Q: The target is a DUF2283 domain-containing protein from the Patescibacteria group, possibly just one domain of it. Its sequence is MGKQTFHLKYDPDTDILNVSFGRARKSVSVEQEPEVFVRIDTENQEIAGFTVLGFKNSFLTRKQELTFTP

The starting antibody Fv, with heavy and light variable domains, is VH: QVQLQESGPGLVKPSETLSLTCTVSGGSSSVSLASWIRQPPGKGLEWIGYITAALKTFYNPSLKSRVTISVDTSKKQFSLKLSSVTAADTAVYYCARLLPTEYGYTPYIWGQGTMVTVSS VL: QSALTQPASVSGSPGQSITISCTGTSSDVGGYDYVSWYQQHPGKAPKFMIYDVDIRPSGVSNRFSGSKSGNTASLTISGLQAEDEADYYCSSSSGDYTIAFGGGTKLTVL

Predicted complex (target, then binder):
Amino acid sequence: MGKQTFHLKYDPDTDILNVSFGRARKSVSVEQEPEVFVRIDTENQEIAGFTVLGFKNSFLTRKQELTFTP
Amino acid sequence: QVQLQESGPGLVKPSETLSLTCTVSGGSSSVSLASWIRQPPGKGLEWIGYITAALKTFYNPSLKSRVTISVDTSKKQFSLKLSSVTAADTAVYYCARLLPTEYGYTPYIWGQGTMVTVSS
Amino acid sequence: QSALTQPASVSGSPGQSITISCTGTSSDVGGYDYVSWYQQHPGKAPKFMIYDVDIRPSGVSNRFSGSKSGNTASLTISGLQAEDEADYYCSSSSGDYTIAFGGGTKLTVL
């Protein structure tokens, strides 16, 4: 089991949560569910992170769940 | 797939308020980063402003004193009001959904646009 | 934020490569990787072609590529085709949450 660092950044002015796995990497954003974007590493197709729009005002209110397979 | 459609009067008299609505379809909770952009005939694109899910607005400084962007989440709509219009406000008006980046936003889904003419 | 600077027009022949420039400042194009490119045919809405300098959205041909050096971003179209004839706009956002577009470039395919 390897080490993995992830970073959470929340911007209250936009209500956007960004989560990044590991170091910064070039990625393509894909909207997997309404207002939920998965960022995919362009080199190896690994999940690099995700972005949630309306985190406080929509996502948390609806008690939504995100699942990723490592 | 998310789709955007502009609606509103095609003709507005000088000094009045231009009022447009963008209807969002194809999503269950789809009012998000919502922007208005305009394009005068034969000219380039001009960003007007956007509204976030936190209901915070960001406007082009050159238009800020005359612009209001708002959202009605129950109707899956967002709106533009531009007050005190002149002939210079004649343009095709687009609504757009923004793609979030780490520090900024860019239009990635566009409506087809609606022409608004300001004339007596 | 000021409009980004693009050449008014460029032209090329079918099969050639052409490049369209987009010049900003160290506060936008030079300082951040937020540059996007849009293709607009007459009477149509802009089409999203490139974002984050060089990332292609799904469904965009790999003939379109982006790059940046200093305060200038570039869109390169290889294997030029007649349907590439259109207006092209760059955009950038800045750290103050504002968005600017370039003035647009008309591409003619001869």
């Amino acid at each position: 089991m390897g080490k993995q660092t992830f970073h959470l950044k929340y911007d209250p002015d936009t209500d956007i949560l960004n989560v990044s796995f590991g170091r910064a990497r070039k990625s393509v954003s894909v909207e997997q569910e309404p207002e939920v974007f998965v960022r995919i590493d362009t080199e190896n197709q690994e999940i690099a992170g995700f972005t949630v729009l309306g985190f406080k005002n929509s996502f948390l209110t609806r008690k939504q769940e995100l699942t990723f397979t490592p | 797939q998310v789709q955007l459609q502009e609606s509103g009067p095609g003709l507005v008299k000088p000094s009045e308020t231009l009022s447009l609505t963008c209807t969002v379809s194809g999503g269950s909770s789809s009012v998000s980063l919502a922007s208005w952009i305009r394009q005068p005939p034969g000219k380039g694109l001009e960003w007007i402003g956007y509204i976030t899910a936190a209901l915070k607005t960001f406007y082009n400084p050159s238009l800020k004193s005359r612009v209001t962007i708002s959202v009605d989440t129950s109707k899956k709509q967002f709106s533009l009001k531009l007050s005190s219009v002149t002939a210079a406000d004649t343009a095709v008006y687009y609504c757009a959904r923004l793609l979030p980046t780490e520090y900024g936003y860019t239009p990635y889904i566009w409506g087809q646009g609606t022409m608004v003419t300001v004339s007596s | 934020q000021s409009a980004l600077t693009q050449p008014a027009s460029v032209s090329g022949s079918p099969g050639q490569s052409i490049t369209i420039s987009c010049t900003g400042t160290s506060s936008d194009v030079g300082g951040y990787d937020y540059v996007s490119w849009y293709q607009q045919h007459p009477g149509k809405a802009p089409k999203f072609m490139i974002y984050d300098v060089d990332i292609r959205p799904s469904g965009v041909s790999n003939r379109f590529s982006g790059s940046k050096s200093g305060n200038t971003a570039s869109l390169t179209i290889s294997g030029l085709q007649a349907e590439d004839e259109a207006d092209y706009y760059c955009s950038s956002s800045s750290g103050d949450y504002t968005i600017a577009f370039g003035g647009g470039t008309k591409l003619t395919v001869l």

What is the site like?

A: It spans several strands and adjoining loops, mixing hydrophobic side chains, including target I16, F37 and L53, with charged ones such as target K9, D13 and E31. Numbering runs sequentially along each chain, without an antibody scheme. All structures and binding outcomes here are predicted, and none is measured.

Q: With the starting design as the template, what does the first step, heavy F58Q, do?

A: Computed binding goes down. This CDR-H2 phenylalanine only grazes target D13, yet glutamine leaves no reliable pose. The ring may support its loop, since so faint a contact hardly explains the loss. The template stays.

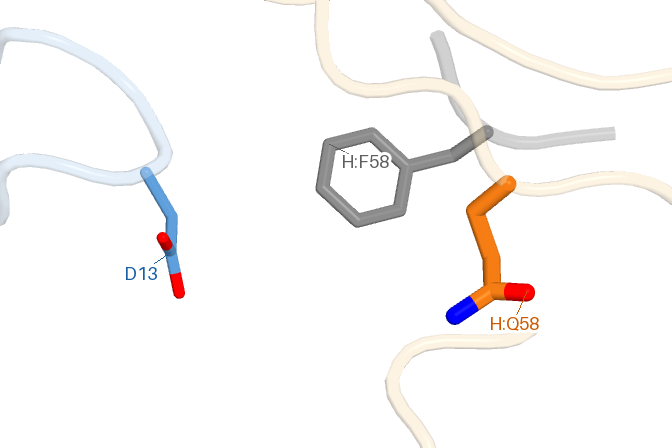
Heavy F58Q beside target D13, with the old side chain gray, the new one orange and target residues blue. Here and below, any dashes link polar atoms that lie close in one sampled model; a bond that most other predictions lack is treated as absent in the text.

Q: What about light S93T, in CDR-L3?

A: Computed binding is essentially unchanged. Neither serine nor threonine makes a lasting contact with the target, and the mutation is not kept.

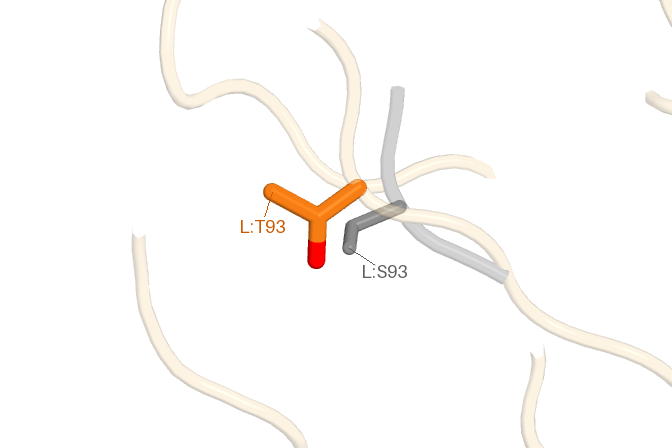
Light S93T, with no target residue near enough to be drawn.

Q: And heavy V31I, in CDR-H1?

A: Computed binding holds about level. Neither side chain consistently reaches the target. Heavy Y108 loses its hydrogen bond to target E31 and its packing against target F37, at no evident cost. Valine remains.

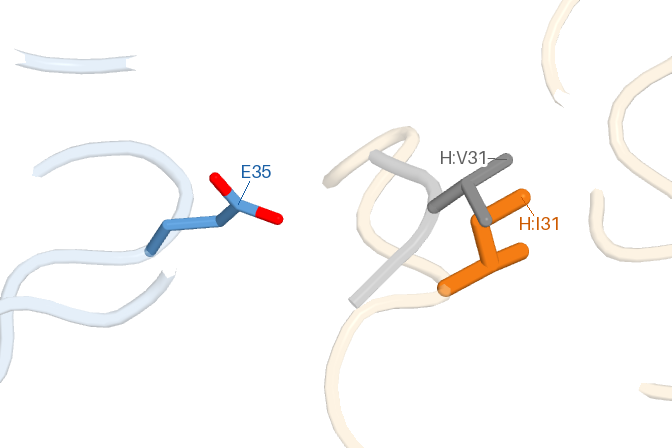
Heavy V31I near target E35.

Q: How does heavy E102D fare in CDR-H3?

A: It is expected to be a weaker binder. The glutamate forms a salt bridge with target K9, whereas aspartate gives no dependable pose. Being one carbon shorter, it may reach the lysine less easily in this template. Glutamate stays.

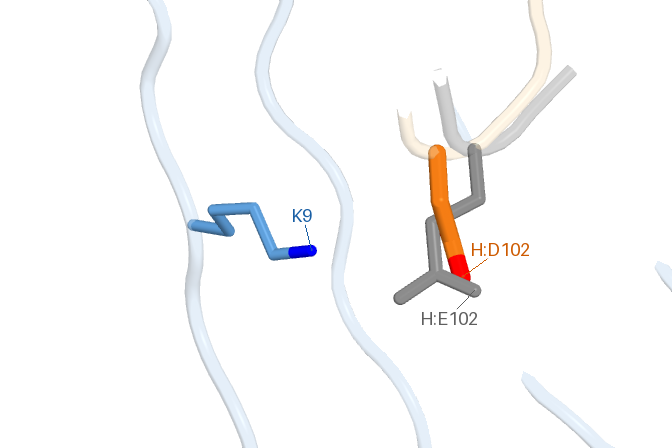
Heavy E102D with target K9.

Q: What happens with heavy P100L, in the same loop?

A: Computed binding goes down sharply. Proline nestles against target F37, T51 and L53, and with leucine the complex cannot be placed with confidence. Leucine is hydrophobic too, so proline's compact ring or its restraint on the backbone probably matters. The mutation is dropped.

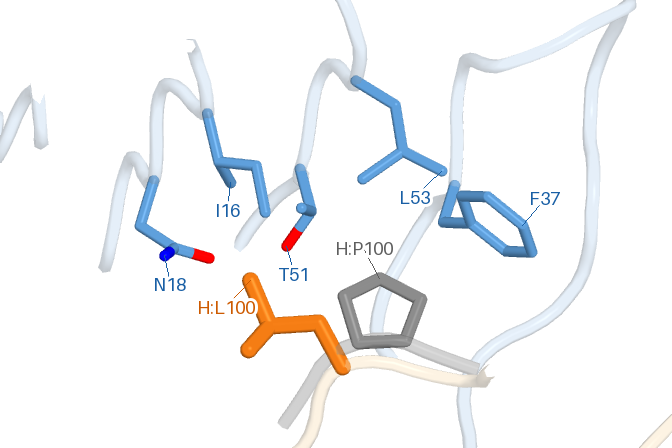
Heavy P100L among target I16, N18, F37, T51 and L53.

Q: And light Y51R, in the framework?

A: A weaker binder is expected. Tyrosine hydrogen-bonds to the backbone of target S29, while arginine yields no trustworthy pose. A flexible, charged side chain may be a poor substitute for a ring that holds its hydroxyl in place. Tyrosine is retained.

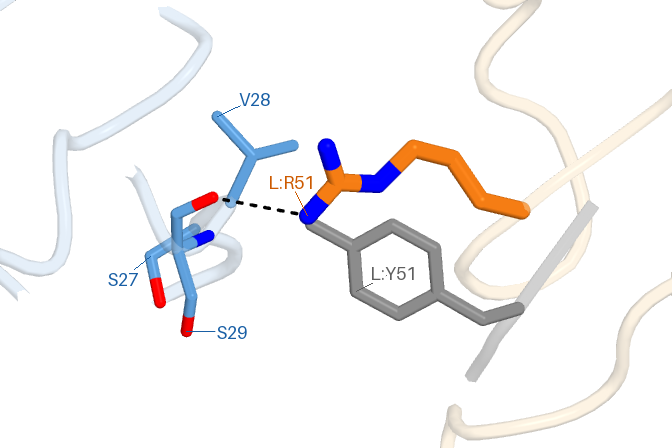
Light Y51R alongside target S27, V28 and S29.

Q: What does heavy S32L do in CDR-H1?

A: Computed binding goes up. Serine rests against target L53, while leucine packs against target E35. Its larger nonpolar surface plausibly covers more of the target, even though heavy Y108 loses its hydrogen bond to target E31. This design becomes the template.

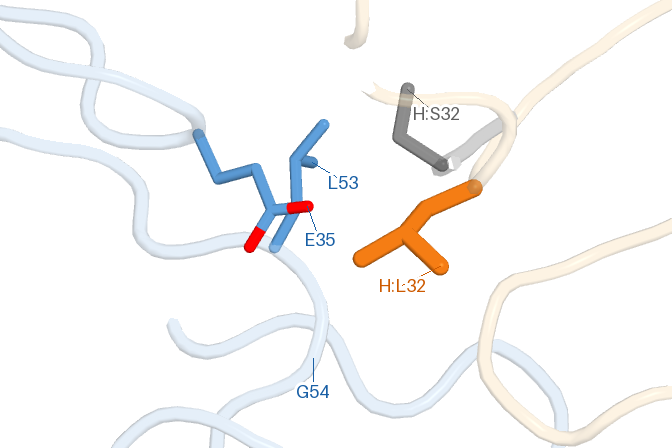
Heavy S32L near target E35, L53 and G54.

Q: Next, heavy Y103D, in CDR-H3?

A: This is expected to be a stronger binder. Tyrosine has no stable contact with the target, but aspartate forms a salt bridge with target K9. That new charge pair likely accounts for the gain, and the mutation joins the template.

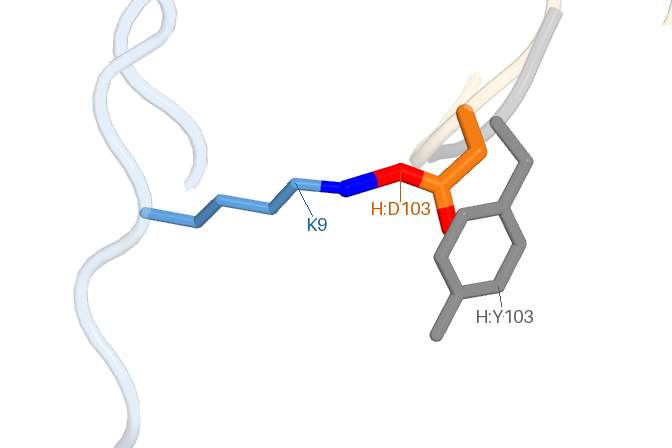
Heavy Y103D with target K9.

Q: What comes of heavy L32K?

A: Computed binding goes down. In the current template, leucine touches both target E35 and L53. Lysine keeps only the packing against E35 and forms no salt bridge with it. Since leucine also beats serine, nonpolar bulk seems to suit this spot, and it stays.

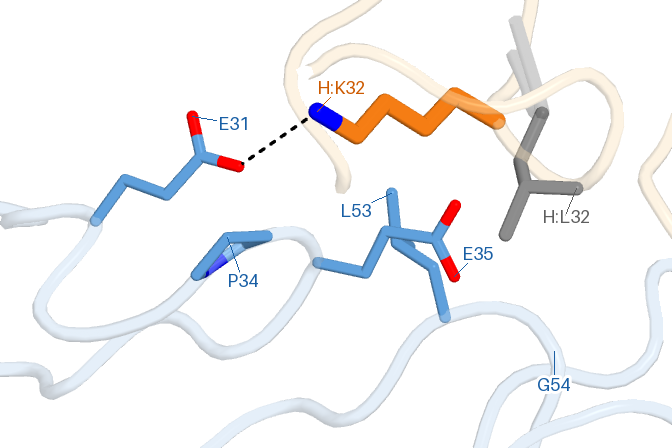
Heavy L32K amid target E31, P34, E35, L53 and G54.

Q: And heavy Y105K, in CDR-H3?

A: Computed binding goes up by a large margin. Tyrosine packs against target T14 and I16, which lysine merely brushes, so the contacts do not explain the gain. Removing the ring might let the loop settle, or the positive charge might suit nearby target D11, but both are guesses. The template takes on the lysine.

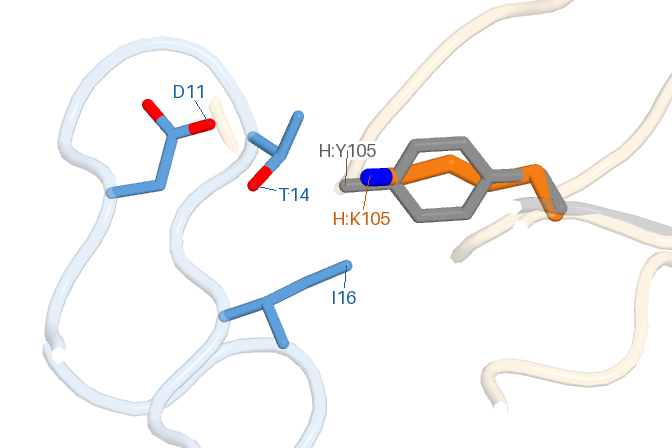
Heavy Y105K near target D11, T14 and I16.

Q: How does heavy E102D do on this template?

A: Computed binding now barely moves. Here the glutamate packs against and forms a salt bridge with target R39, hydrogen-bonds to target S20, and makes a backbone hydrogen bond to target N18. Aspartate keeps the backbone bond and pairs with target K9 instead. The same mutation is costly at the earlier step, so its effect appears to depend on its surroundings. The template is unchanged.

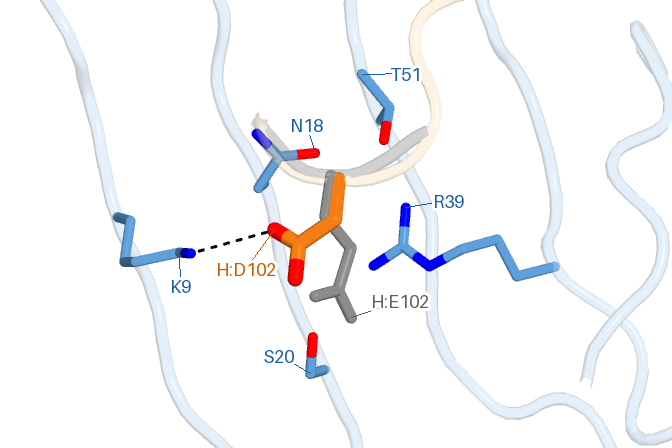
Heavy E102D among target K9, N18, S20, R39 and T51.

Q: What about heavy D103S?

A: It is expected to bind more weakly. The salt bridge to target K9 disappears, and serine finds no lasting partner. Heavy E102 also loses its salt bridge to target R39, and heavy L99 its packing on target S29. With both serine and tyrosine behind aspartate, the negative charge looks important, and aspartate stays.

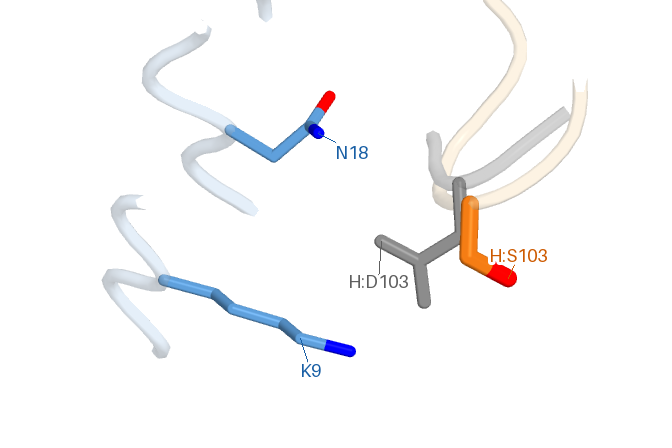
Heavy D103S near target K9 and N18.

Q: And heavy P100M?

A: Computed binding goes down steeply. Methionine lies against target T14 and I16, abandoning proline's place on target F37, T51 and L53. Light I55 gains packing on target K26, but heavy A54, L99 and E102 each lose a contact, suggesting a wider shift in fit. Proline is kept.

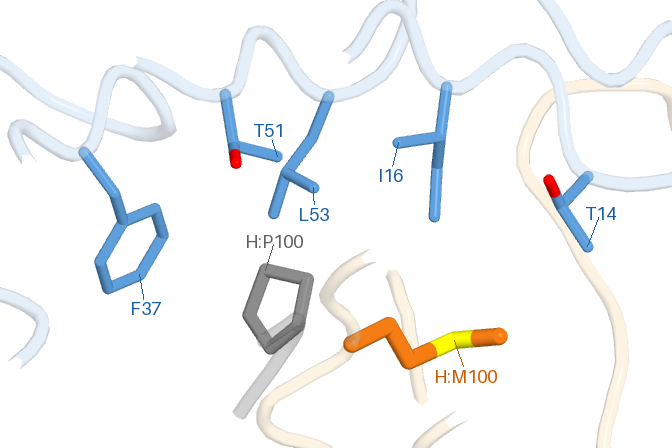
Heavy P100M with target T14, I16, F37, T51 and L53.

Q: What does heavy A54L do in CDR-H2?

A: A much weaker binder is expected. Alanine sits against target T14, and leucine leaves the pose uncertain. There is probably little room beside this target loop for more than a methyl group, so the template keeps alanine.

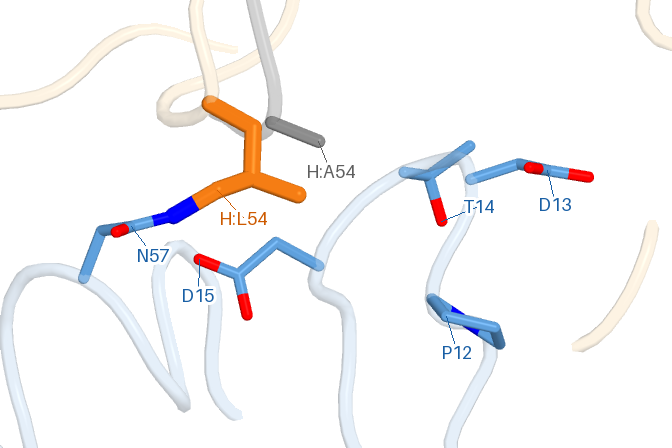
Heavy A54L beside target P12, D13, T14, D15 and N57.

Q: How about heavy E102Q?

A: Computed binding stays about the same. Glutamine gives up the salt bridge to target R39 but still packs against it, and preserves the hydrogen bonds to target N18 and S20. Charge here seems dispensable in this template, and the backbone bond to N18 is common to glutamate, aspartate and glutamine. The mutation is not adopted.

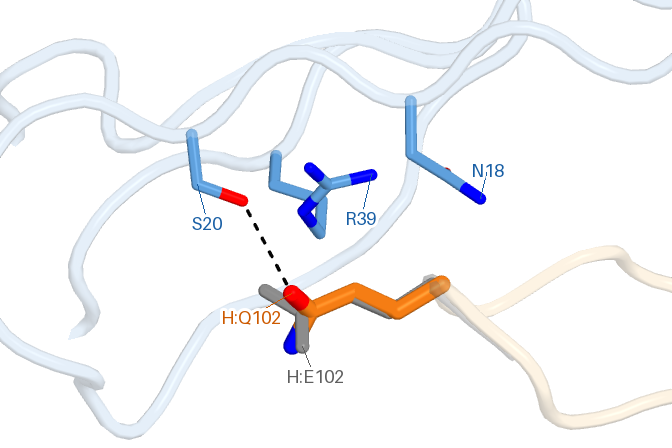
Heavy E102Q with target N18, S20 and R39.

Q: And heavy T52I, in CDR-H2?

A: Computed binding goes down a long way. Threonine hydrogen-bonds to the backbone of target D13 and packs against target T14. Isoleucine touches target T14 and I16 but has no hydroxyl to make that bond. Heavy A53 also loses its backbone hydrogen bond to target N57, and heavy A54 and E102 lose packing. Threonine probably helps seat the whole loop, and it remains.

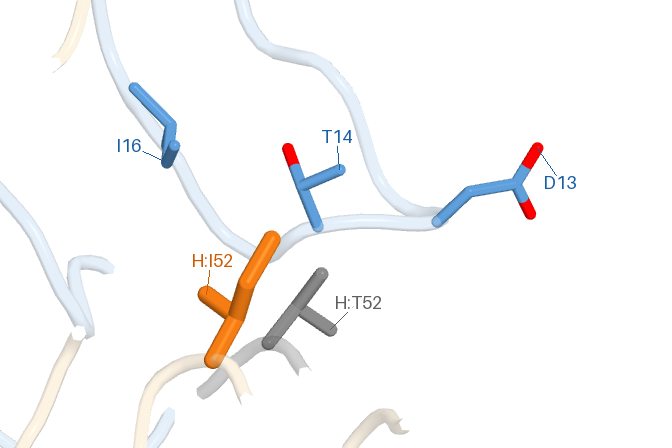
Heavy T52I near target D13, T14 and I16.

Q: What happens with heavy P100Y?

A: It is expected to be a far weaker binder. Tyrosine keeps target T51 and reaches target I16 and N18, but lets go of target F37 and L53. Heavy T52 gains packing on target D13, while heavy A54, heavy L99 and light D54 lose packing. Like leucine and methionine, tyrosine is larger than proline and frees the backbone, and either could spoil the fit. Proline stays.

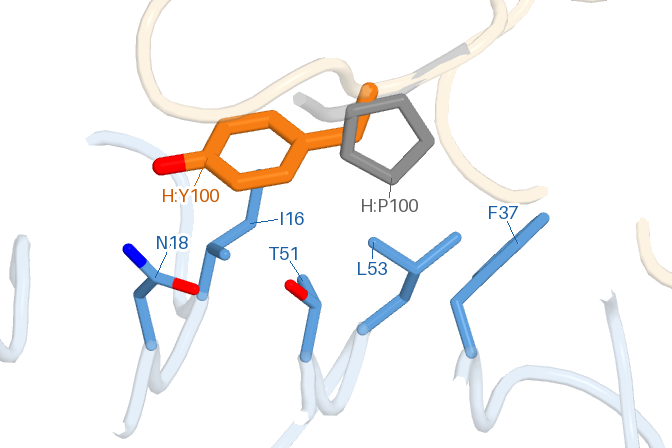
Heavy P100Y among target I16, N18, F37, T51 and L53.

Q: And light I55Q, in CDR-L2?

A: Computed binding goes down substantially. Isoleucine packs against target S27 and V28, while glutamine holds only V28, and heavy E102 loses its packing on target R39. A branched, nonpolar side chain seems to suit this strand better than an amide. The mutation is set aside.

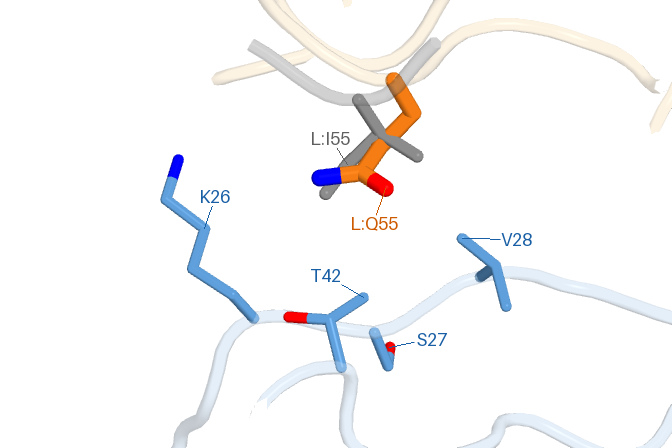
Light I55Q near target K26, S27, V28 and T42.

Q: Which design comes out best overall?

A: The one carrying heavy S32L+Y103D+Y105K. It is expected to be a much stronger binder than the starting design, and its interface is predicted with confidence. Its sequence is VH: QVQLQESGPGLVKPSETLSLTCTVSGGSSSVLLASWIRQPPGKGLEWIGYITAALKTFYNPSLKSRVTISVDTSKKQFSLKLSSVTAADTAVYYCARLLPTEDGKTPYIWGQGTMVTVSS VL: QSALTQPASVSGSPGQSITISCTGTSSDVGGYDYVSWYQQHPGKAPKFMIYDVDIRPSGVSNRFSGSKSGNTASLTISGLQAEDEADYYCSSSSGDYTIAFGGGTKLTVL

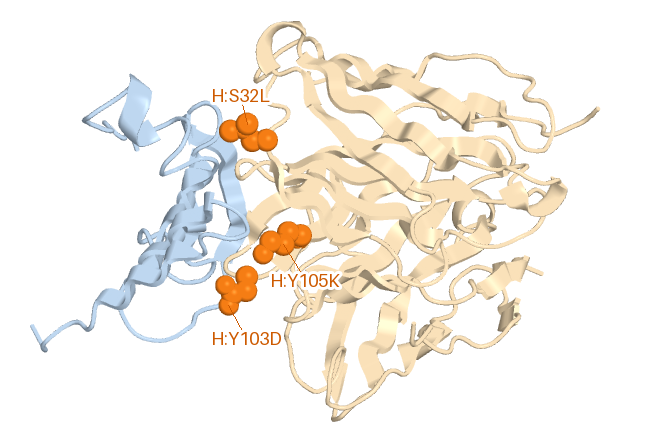
The whole final complex, with the target pale blue, the binder pale orange and side chains that differ from the start as orange spheres.

Q: So what does this target want from a binder?

A: The predictions favor proline at heavy 100 against target F37, T51 and L53, with nonpolar side chains nearby and along the strand: leucine at heavy 32 on target E35 and L53, and isoleucine at light 55 on target S27 and V28. They favor an acid at heavy 103 for target K9, threonine at heavy 52 for the backbone of target D13, a small residue at heavy 54 beside target T14, and tyrosine at light 51 for the backbone of target S29. Lysine is preferred to tyrosine at heavy 105, and phenylalanine to glutamine at heavy 58, though contacts explain neither. Heavy 102 accepts glutamate, aspartate or glutamine once the three mutations are in place.

The predictions argue against extra bulk at heavy 54 or 100, against losing the hydroxyl at heavy 52 or the charge at heavy 103, and against lysine at heavy 32, arginine at light 51 or glutamine at light 55.